Mutating a nanobody against ribonuclease VapC

The starting design is a nanobody that sets all three of its CDR loops against helices and adjoining loops of ribonuclease VapC from Actinomycetes.

Target sequence: MIIADTNVVSELFKPTPDPRVIAWLENASDVTITAVTVGEIWAGIENLPDGRRKTGLRELAEDLFSEFGAEIQDYDFAAAHIYGQIVSARRRLGRPIGYADAQIASICAANGWPVATRNVKDFTDIGIEVINPWDG

Starting nanobody: QLQLVETGGGLVKPGGSLRLSCVVSGFTNPFYTLAWVRQAPGKELEWVSDIGIYSGSTYYADSVKGRFTISTDNAKNTLYLQMSSLKPEDTAVYYCARRLLGRKGRYDYWGQGTQVTVSS

Predicted structure:
Amino acid sequence: MIIADTNVVSELFKPTPDPRVIAWLENASDVTITAVTVGEIWAGIENLPDGRRKTGLRELAEDLFSEFGAEIQDYDFAAAHIYGQIVSARRRLGRPIGYADAQIASICAANGWPVATRNVKDFTDIGIEVINPWDG
Amino acid sequence: QLQLVETGGGLVKPGGSLRLSCVVSGFTNPFYTLAWVRQAPGKELEWVSDIGIYSGSTYYADSVKGRFTISTDNAKNTLYLQMSSLKPEDTAVYYCARRLLGRKGRYDYWGQGTQVTVSS
């Protein structure tokens, strides 16, 4: 499996998603997302003013997340153990990793799976393969 | 509910042409791929062509490349397969199928199929 990072998933919610990212997703065999990303997307939607746009984005999110279904990856006990290793290693290198990115990276590492992201630097030196759908 | 309904099949002589249609209903998001998949008598399913609905990217099996053209009319929610230079080996039931992002080679919805017969 490949884990799509929040910025890849967020592309689907933009008014004009980048066709390179959509084409990459269309041609990928085994892509899923994390519950961390699900939470970030819902938070972004719920912060919008009430109205047609917010309602439309809710409907899109419900459809997309239901389509991933049981393949959505939780931040579980095994990932949590690896989280400390990742955060500590990045801090020692002087390149701290953000909270959500560290959780997503931990899920990838626990499964031995790549992460797909625009922000390659956020995931370097962690021991996971990094893919950039924008590189095409 | 999401539905796929194929039409346009029939009997045609070798070298002839047909256009298949697939009307799609119940869609709520634009992020999926539509495909044509066929099954000849006594054979396994064979992927023919697909199109990414948002990206517009098209792909073809080598056996049909240059003879078949996949397209969509999003205003009518319709997928097309224009078939030219038809051969007896193109005889099959042709299915319209949907797959989701990140699920290449896995289809979650299928139409009932339309029969294409190419014979003298």
């Amino acid at each position: 499996m490949i884990i799509a990072d929040t910025n890849v998933v967020s592309e689907l919610f933009k008014p004009t998603p980048d066709p390179r990212v959509i084409a990459w997703l269309e041609n990928a065999s085994d892509v899923t997302i994390t519950a961390v990303t699900v939470g970030e997307i819902w938070a972004g939607i719920e912060n919008l003013p009430d109205g047609r746009r917010k309602t439309g984005l809710r409907e899109l999110a419900e459809d997309l997340f239901s389509e991933f279904g049981a393949e959505i990856q939780d931040y579980d006990f095994a990932a949590a153990h690896i989280y400390g290793q990742i955060v500590s290693a990045r801090r020692r290198l002087g390149r701290p990793i953000g909270y959500a990115d560290a959780q997503i990276a931990s899920i990838c590492a626990a499964n031995g799976w790549p992460v797909a992201t625009r922000n390659v630097k956020d995931f370097t030196d962690i021991g996971i393969e990094v893919i950039n759908p924008w590189d095409g | 509910q999401l539905q796929l309904v194929e039409t346009g099949g029939g009997l045609v002589k070798p070298g002839g042409s047909l256009r298949l249609s697939c009307v799609v209903s119940g869609f709520t998001n634009p992020f999926y791929t539509l495909a044509w998949v066929r099954q000849a008598p006594g054979k396994e399913l064979e992927w023919v062509s697909d199109i990414g609905i948002y990206s517009g990217s098209t792909y073809y099996a080598d056996s049909v490349k240059g003879r078949f053209t996949i397209s969509t009319d999003n205003a009518k929610n319709t997928l097309y397969l224009q078939m030219s230079s038809l051969k007896p080996e193109d005889t099959a039931v042709y299915y319209c199928a949907r797959r989701l992002l990140g699920r290449k080679g896995r289809y979650d919805y299928w139409g009932q199929g339309t029969q294409v017969t190419v014979s003298s």

The structures, and each verdict on whether binding rises, falls or holds, come from computation rather than measurement. Residues are numbered sequentially along each chain, with no antibody numbering scheme.

The binder's F31, Y54 and L101 cover a largely hydrophobic target patch that includes L12, P17, I22 and L25. In CDR3, G102, R103 and K104 hydrogen bond to the target's backbone between L25 and V31, while R98 and R103 form salt bridges with target E67 and E71, respectively.

Q: What does K104P do in CDR3?

A: The mutant is predicted to bind more weakly than the start, which remains the running best. Lysine lies against target N27 and shares a backbone hydrogen bond with A28. Proline touches S29 instead, and both it and binder R103 lose their bonds to A28. Proline's rigid ring and missing amide hydrogen probably suit this backbone pairing poorly.

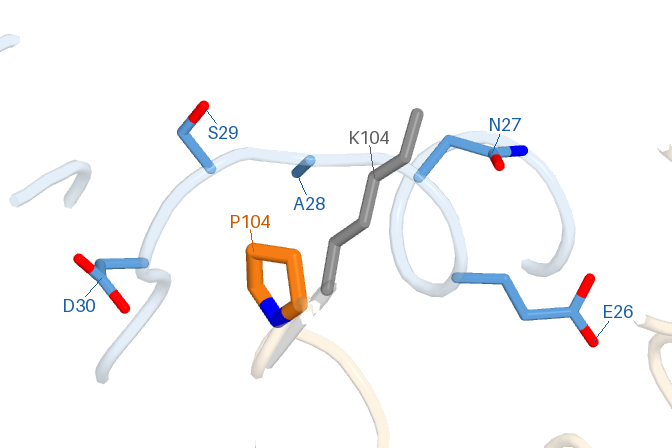
K104P, with the old side chain gray, the new one orange and target residues E26 to D30 blue. Each close-up shows one of several predicted models, with close polar atoms joined by dashes; the text follows the consensus of the predictions, so the two can differ.

Q: How about Y32V in CDR1?

A: Predicted binding is about the same, and the start is retained. Tyrosine only grazes target E26, and valine makes no lasting contact. Binder N29 loses target L60 and binder Y54 loses its hydrogen bond to P17, apparently at little cost.

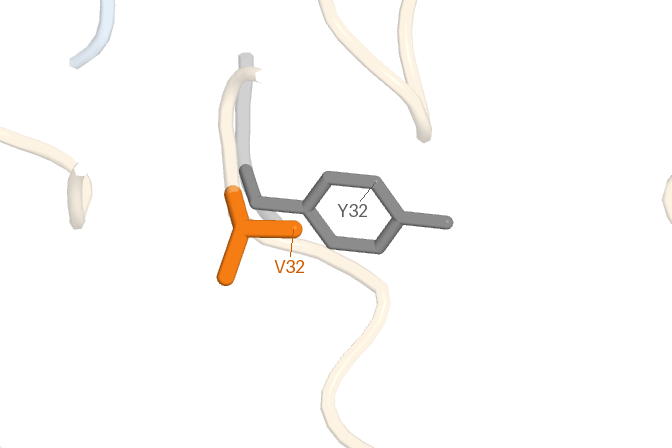
Y32V, with no target residue near enough to draw.

Q: What if Y54R in CDR2 comes with G102A in CDR3?

A: Weaker binding is predicted, so neither is kept. Arginine trades tyrosine's contacts with target P17 and I22 for hydrogen bonds to L12 and E26. Alanine keeps glycine's backbone bond to target L25 but loses those to D30 and V31. The pose shifts, and CDR1 loses its bond to target D63. The added methyl may crowd the backbone pairing, but either mutation could be responsible.

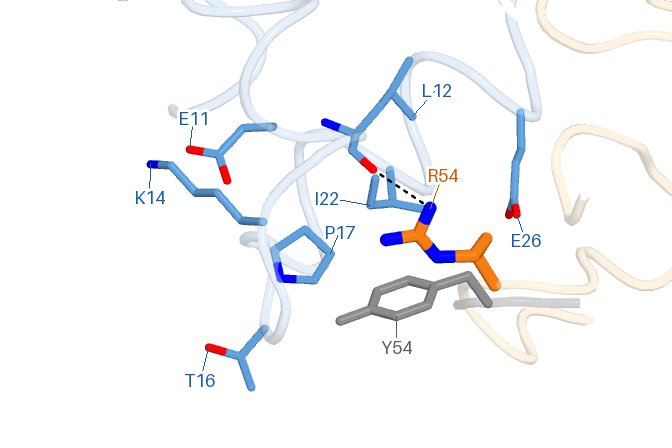
Y54R among target residues including L12, P17, I22 and E26.

Q: And G52R in CDR2?

A: This mutant is predicted to bind more tightly and becomes the running best. Glycine hardly reaches target E26, whereas arginine rests against it. The added contact, perhaps helped by opposite charges, seems to outweigh the loss of binder F31's contact and Y54's hydrogen bond with target P17.

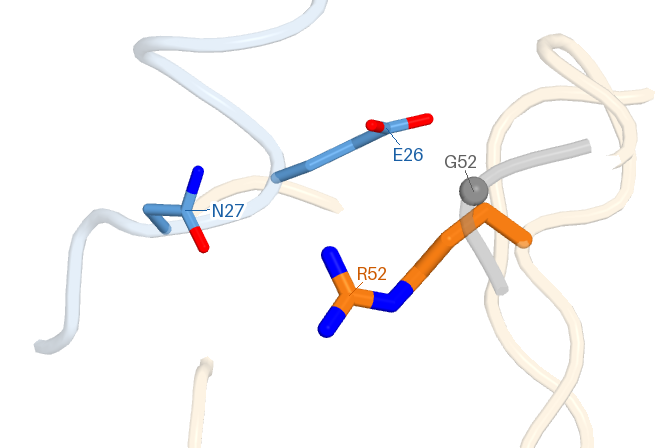
G52R beside target E26 and N27.

Q: With R52 in place, what comes of R106T in CDR3?

A: It is predicted to bind more weakly and is dropped. In the running best, R106 forms salt bridges with target D30 and E71. Short, neutral threonine holds neither, which suggests that this acidic spot favors a long, positive side chain.

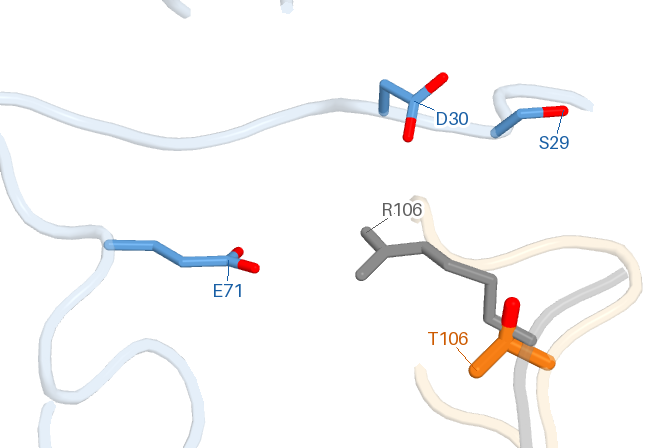
R106T near target S29, D30 and E71.

Q: Suppose R52T in CDR2 is paired with K104T in CDR3?

A: The prediction is weaker binding, and the running best stands. T52 still touches target E26 and adds a hydrogen bond to it. T104 loses lysine's contact with target N27 but keeps the backbone pairing with A28 and adds bonds to the backbone of E26 and A28. These contacts do not explain the result, though removing two positive charges near an acidic surface may matter.

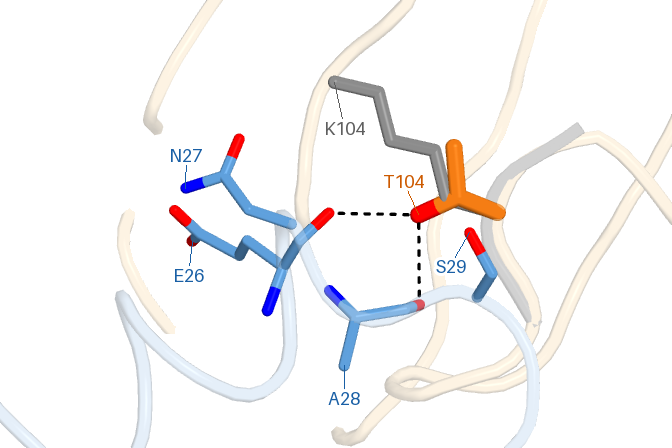
K104T alongside target E26, N27, A28 and S29.

Q: How do Y54I in CDR2 and L101F in CDR3 fare together?

A: The pair is predicted to bind more weakly and is set aside. Isoleucine keeps target I22 but gives up P17. Phenylalanine keeps target L25 and E26 while exchanging L12 for I22. Binder F31 also loses I22, and binder D108 comes near the like-charged target E67. Poorer coverage of the hydrophobic patch is a plausible cause, but it cannot be pinned on one mutation.

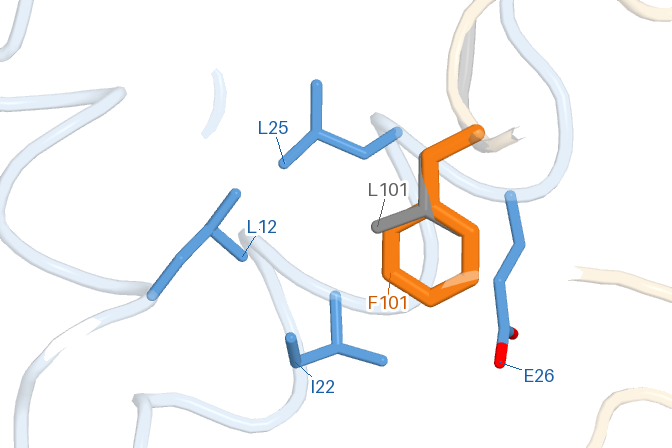
L101F with target L12, I22, L25 and E26.

Q: What about L101W alone?

A: The mutant is predicted to bind far more weakly, so leucine stays. Tryptophan retains leucine's target partners L12, L25 and E26 and adds I22, while binder F31 loses I22 and D108 approaches target E67. The contacts hardly account for so large a drop; the double ring may simply be too bulky here.

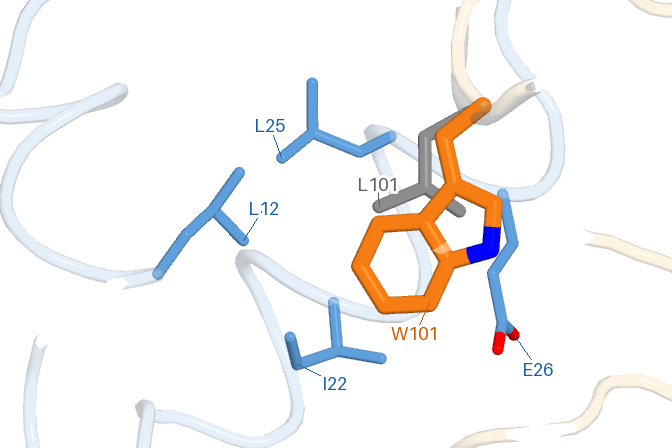
L101W with target L12, I22, L25 and E26.

Q: And L101K at the same position?

A: Predicted binding is far weaker, and leucine again stays. Lysine leaves target L12, L25 and E26 for F68 and a salt bridge with E67. The pose shifts, and binder R98 loses its own bridge to E67. The likely reason is that burying a charge among hydrophobic residues is costly.

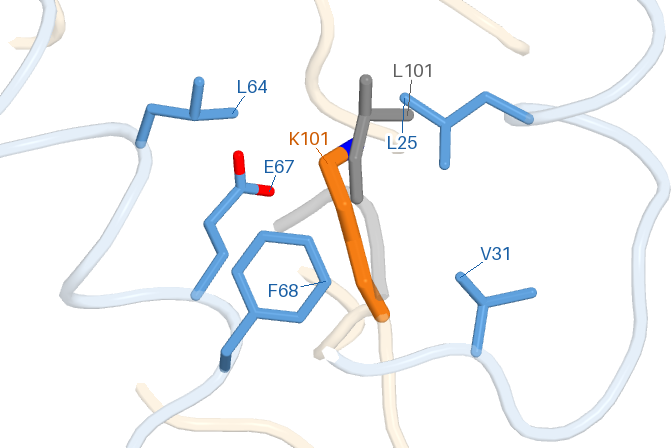
L101K, with the old binder laid onto the new pose, near target L25, V31, L64, E67 and F68.

Q: What happens when N29H in CDR1 accompanies L101F?

A: This combination is predicted to bind more tightly and is the new running best. Asparagine only brushes the target helix from L60 to E67, whereas histidine lies against E67 and hydrogen bonds to it. Phenylalanine now reaches target I22 while keeping L12, L25 and E26, although binder D108 again nears E67. Both new side chains may help, but neither is tested alone, and L101F has now fared differently with different partners.

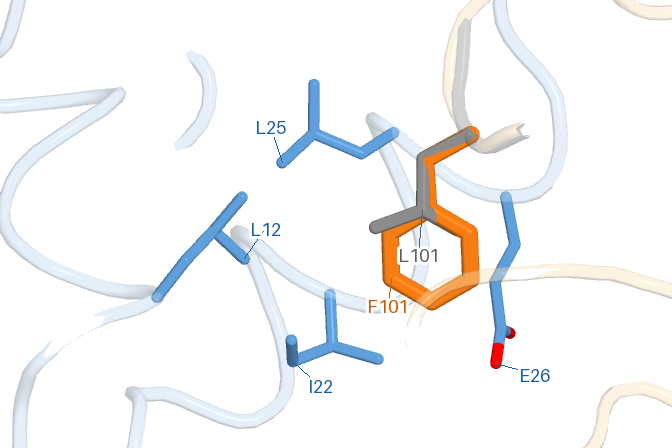
L101F amid target L12, I22, L25 and E26.

Q: Building on that, what does R106K do in CDR3?

A: It leaves predicted binding essentially unchanged, and arginine is retained. Lysine keeps the salt bridge to target D30 but not the one to E71. Set beside the threonine result, this suggests that a positive charge reaching D30 is enough.

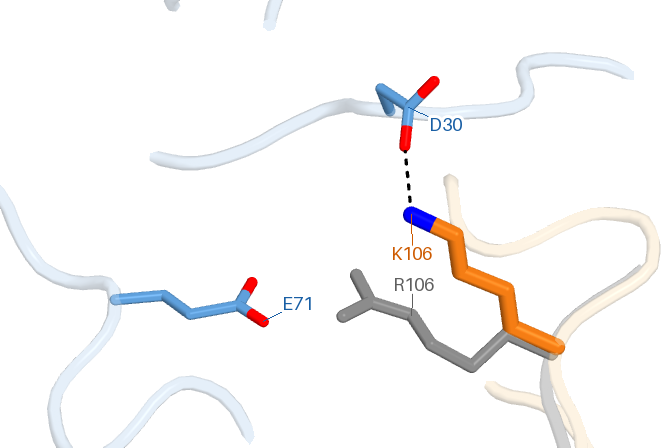
R106K near target D30 and E71.

Q: How does R52S fare in CDR2?

A: The mutant is predicted to bind about as tightly, and the running best is unchanged. Arginine's contact with target E26 and hydrogen bond to N27 give way to a serine hydrogen bond with E26, while binder F101 loses target I22. Engaging E26 may matter more here than carrying a charge.

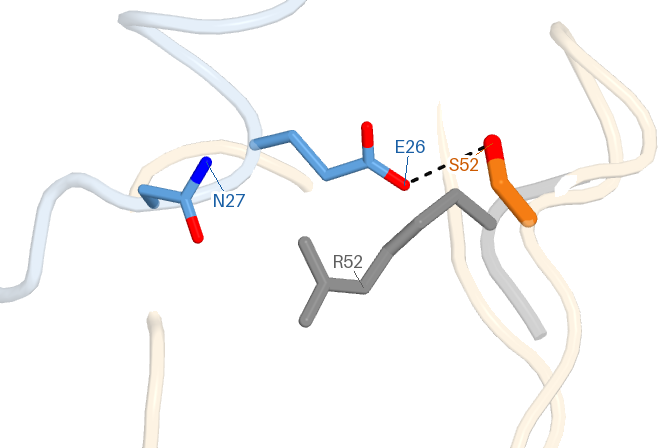
R52S beside target E26 and N27.

Q: What follows from T33I in CDR1?

A: Tighter binding is predicted, and I33 joins the running best. Threonine has no stable target contact, and isoleucine only skims E26. Elsewhere, binder H29 gains contact with target D63. The direct contacts explain little, so isoleucine may act by steadying the binder's loops.

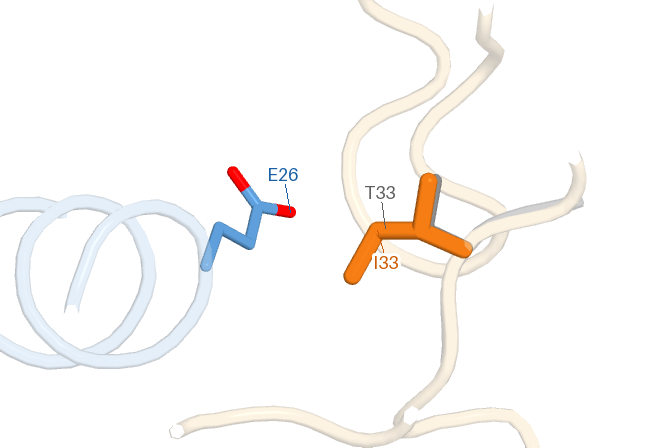
T33I near target E26.

Q: What of L100F with G102H, both in CDR3?

A: The mutant is predicted to bind far more weakly and is discarded. Beforehand, L100 leans on target E67 and G102 pairs with the backbone of L25, D30 and V31. Afterward, the binder cannot be placed reliably, so its contacts are uncertain. As with G102A, there may be too little room for a side chain at 102, though L100F could share the blame.

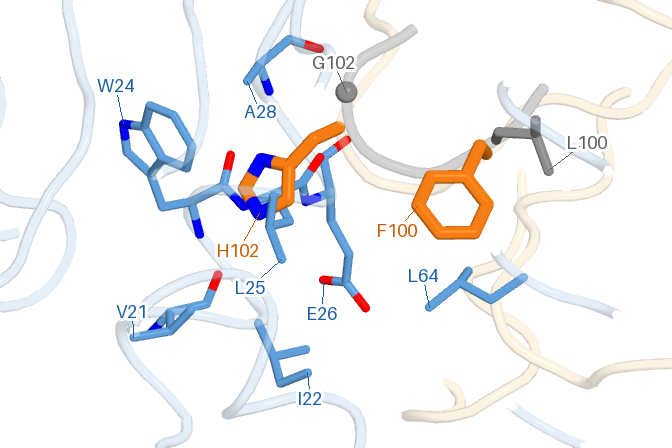
G102H and L100F, with the mutant laid onto the earlier design's pose, near target residues including I22, W24, L25 and L64.

Q: And R103Y with K104Y, in the same loop?

A: Much weaker binding is predicted, and neither is carried forward. Y103 touches target E71 but lacks arginine's salt bridge to it, contact with F68 and bonds to A28 and V31. Y104 gives up target N27, A28 and S29 and scarcely meets D30. Binder R99 also loses its bond to target E26, and F101 loses L12. Losing charge and backbone pairing together probably loosens much of CDR3.

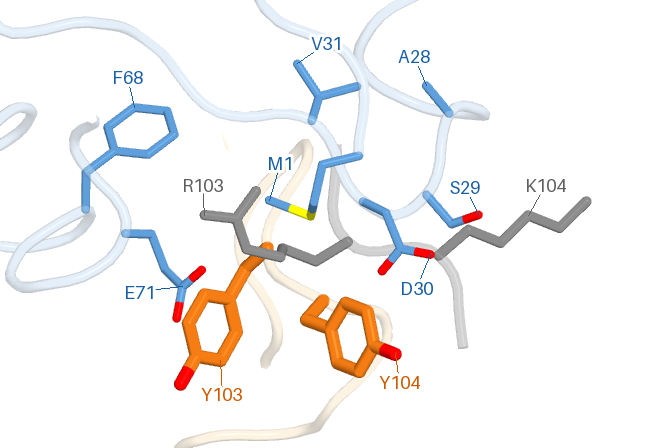
R103Y and K104Y among target residues including A28, D30, V31, F68 and E71.

The best design overall carries N29H, T33I, G52R and L101F, and is predicted to bind far more tightly than the start, with a confidently modelled interface.

Final nanobody: QLQLVETGGGLVKPGGSLRLSCVVSGFTHPFYILAWVRQAPGKELEWVSDIRIYSGSTYYADSVKGRFTISTDNAKNTLYLQMSSLKPEDTAVYYCARRLFGRKGRYDYWGQGTQVTVSS

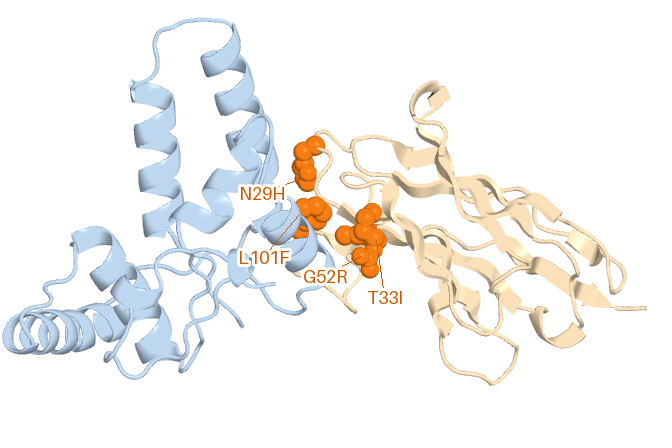
The final complex, with the target pale blue, the binder pale orange and side chains that differ from the start as orange spheres.

Against this target, the predictions favor a CDR3 that pairs closely with the backbone between target L25 and V31, using G102, R103 and K104. They favor positive side chains facing the acidic residues: R98 at target E67, R103 at E71, and arginine or lysine at 106 for D30. The hydrophobic patch is well served by binder F31 and Y54 with leucine or phenylalanine at 101, the latter favored in company with H29, which bonds to target E67. Around this core, they favor isoleucine at 33 and arginine or serine at 52 to engage target E26.

They argue against lysine or tryptophan at binder position 101, proline at 104 and losing the charge at 106. Replacing Y54, L100, G102 or R103 also looks risky, although that evidence comes only from paired mutations.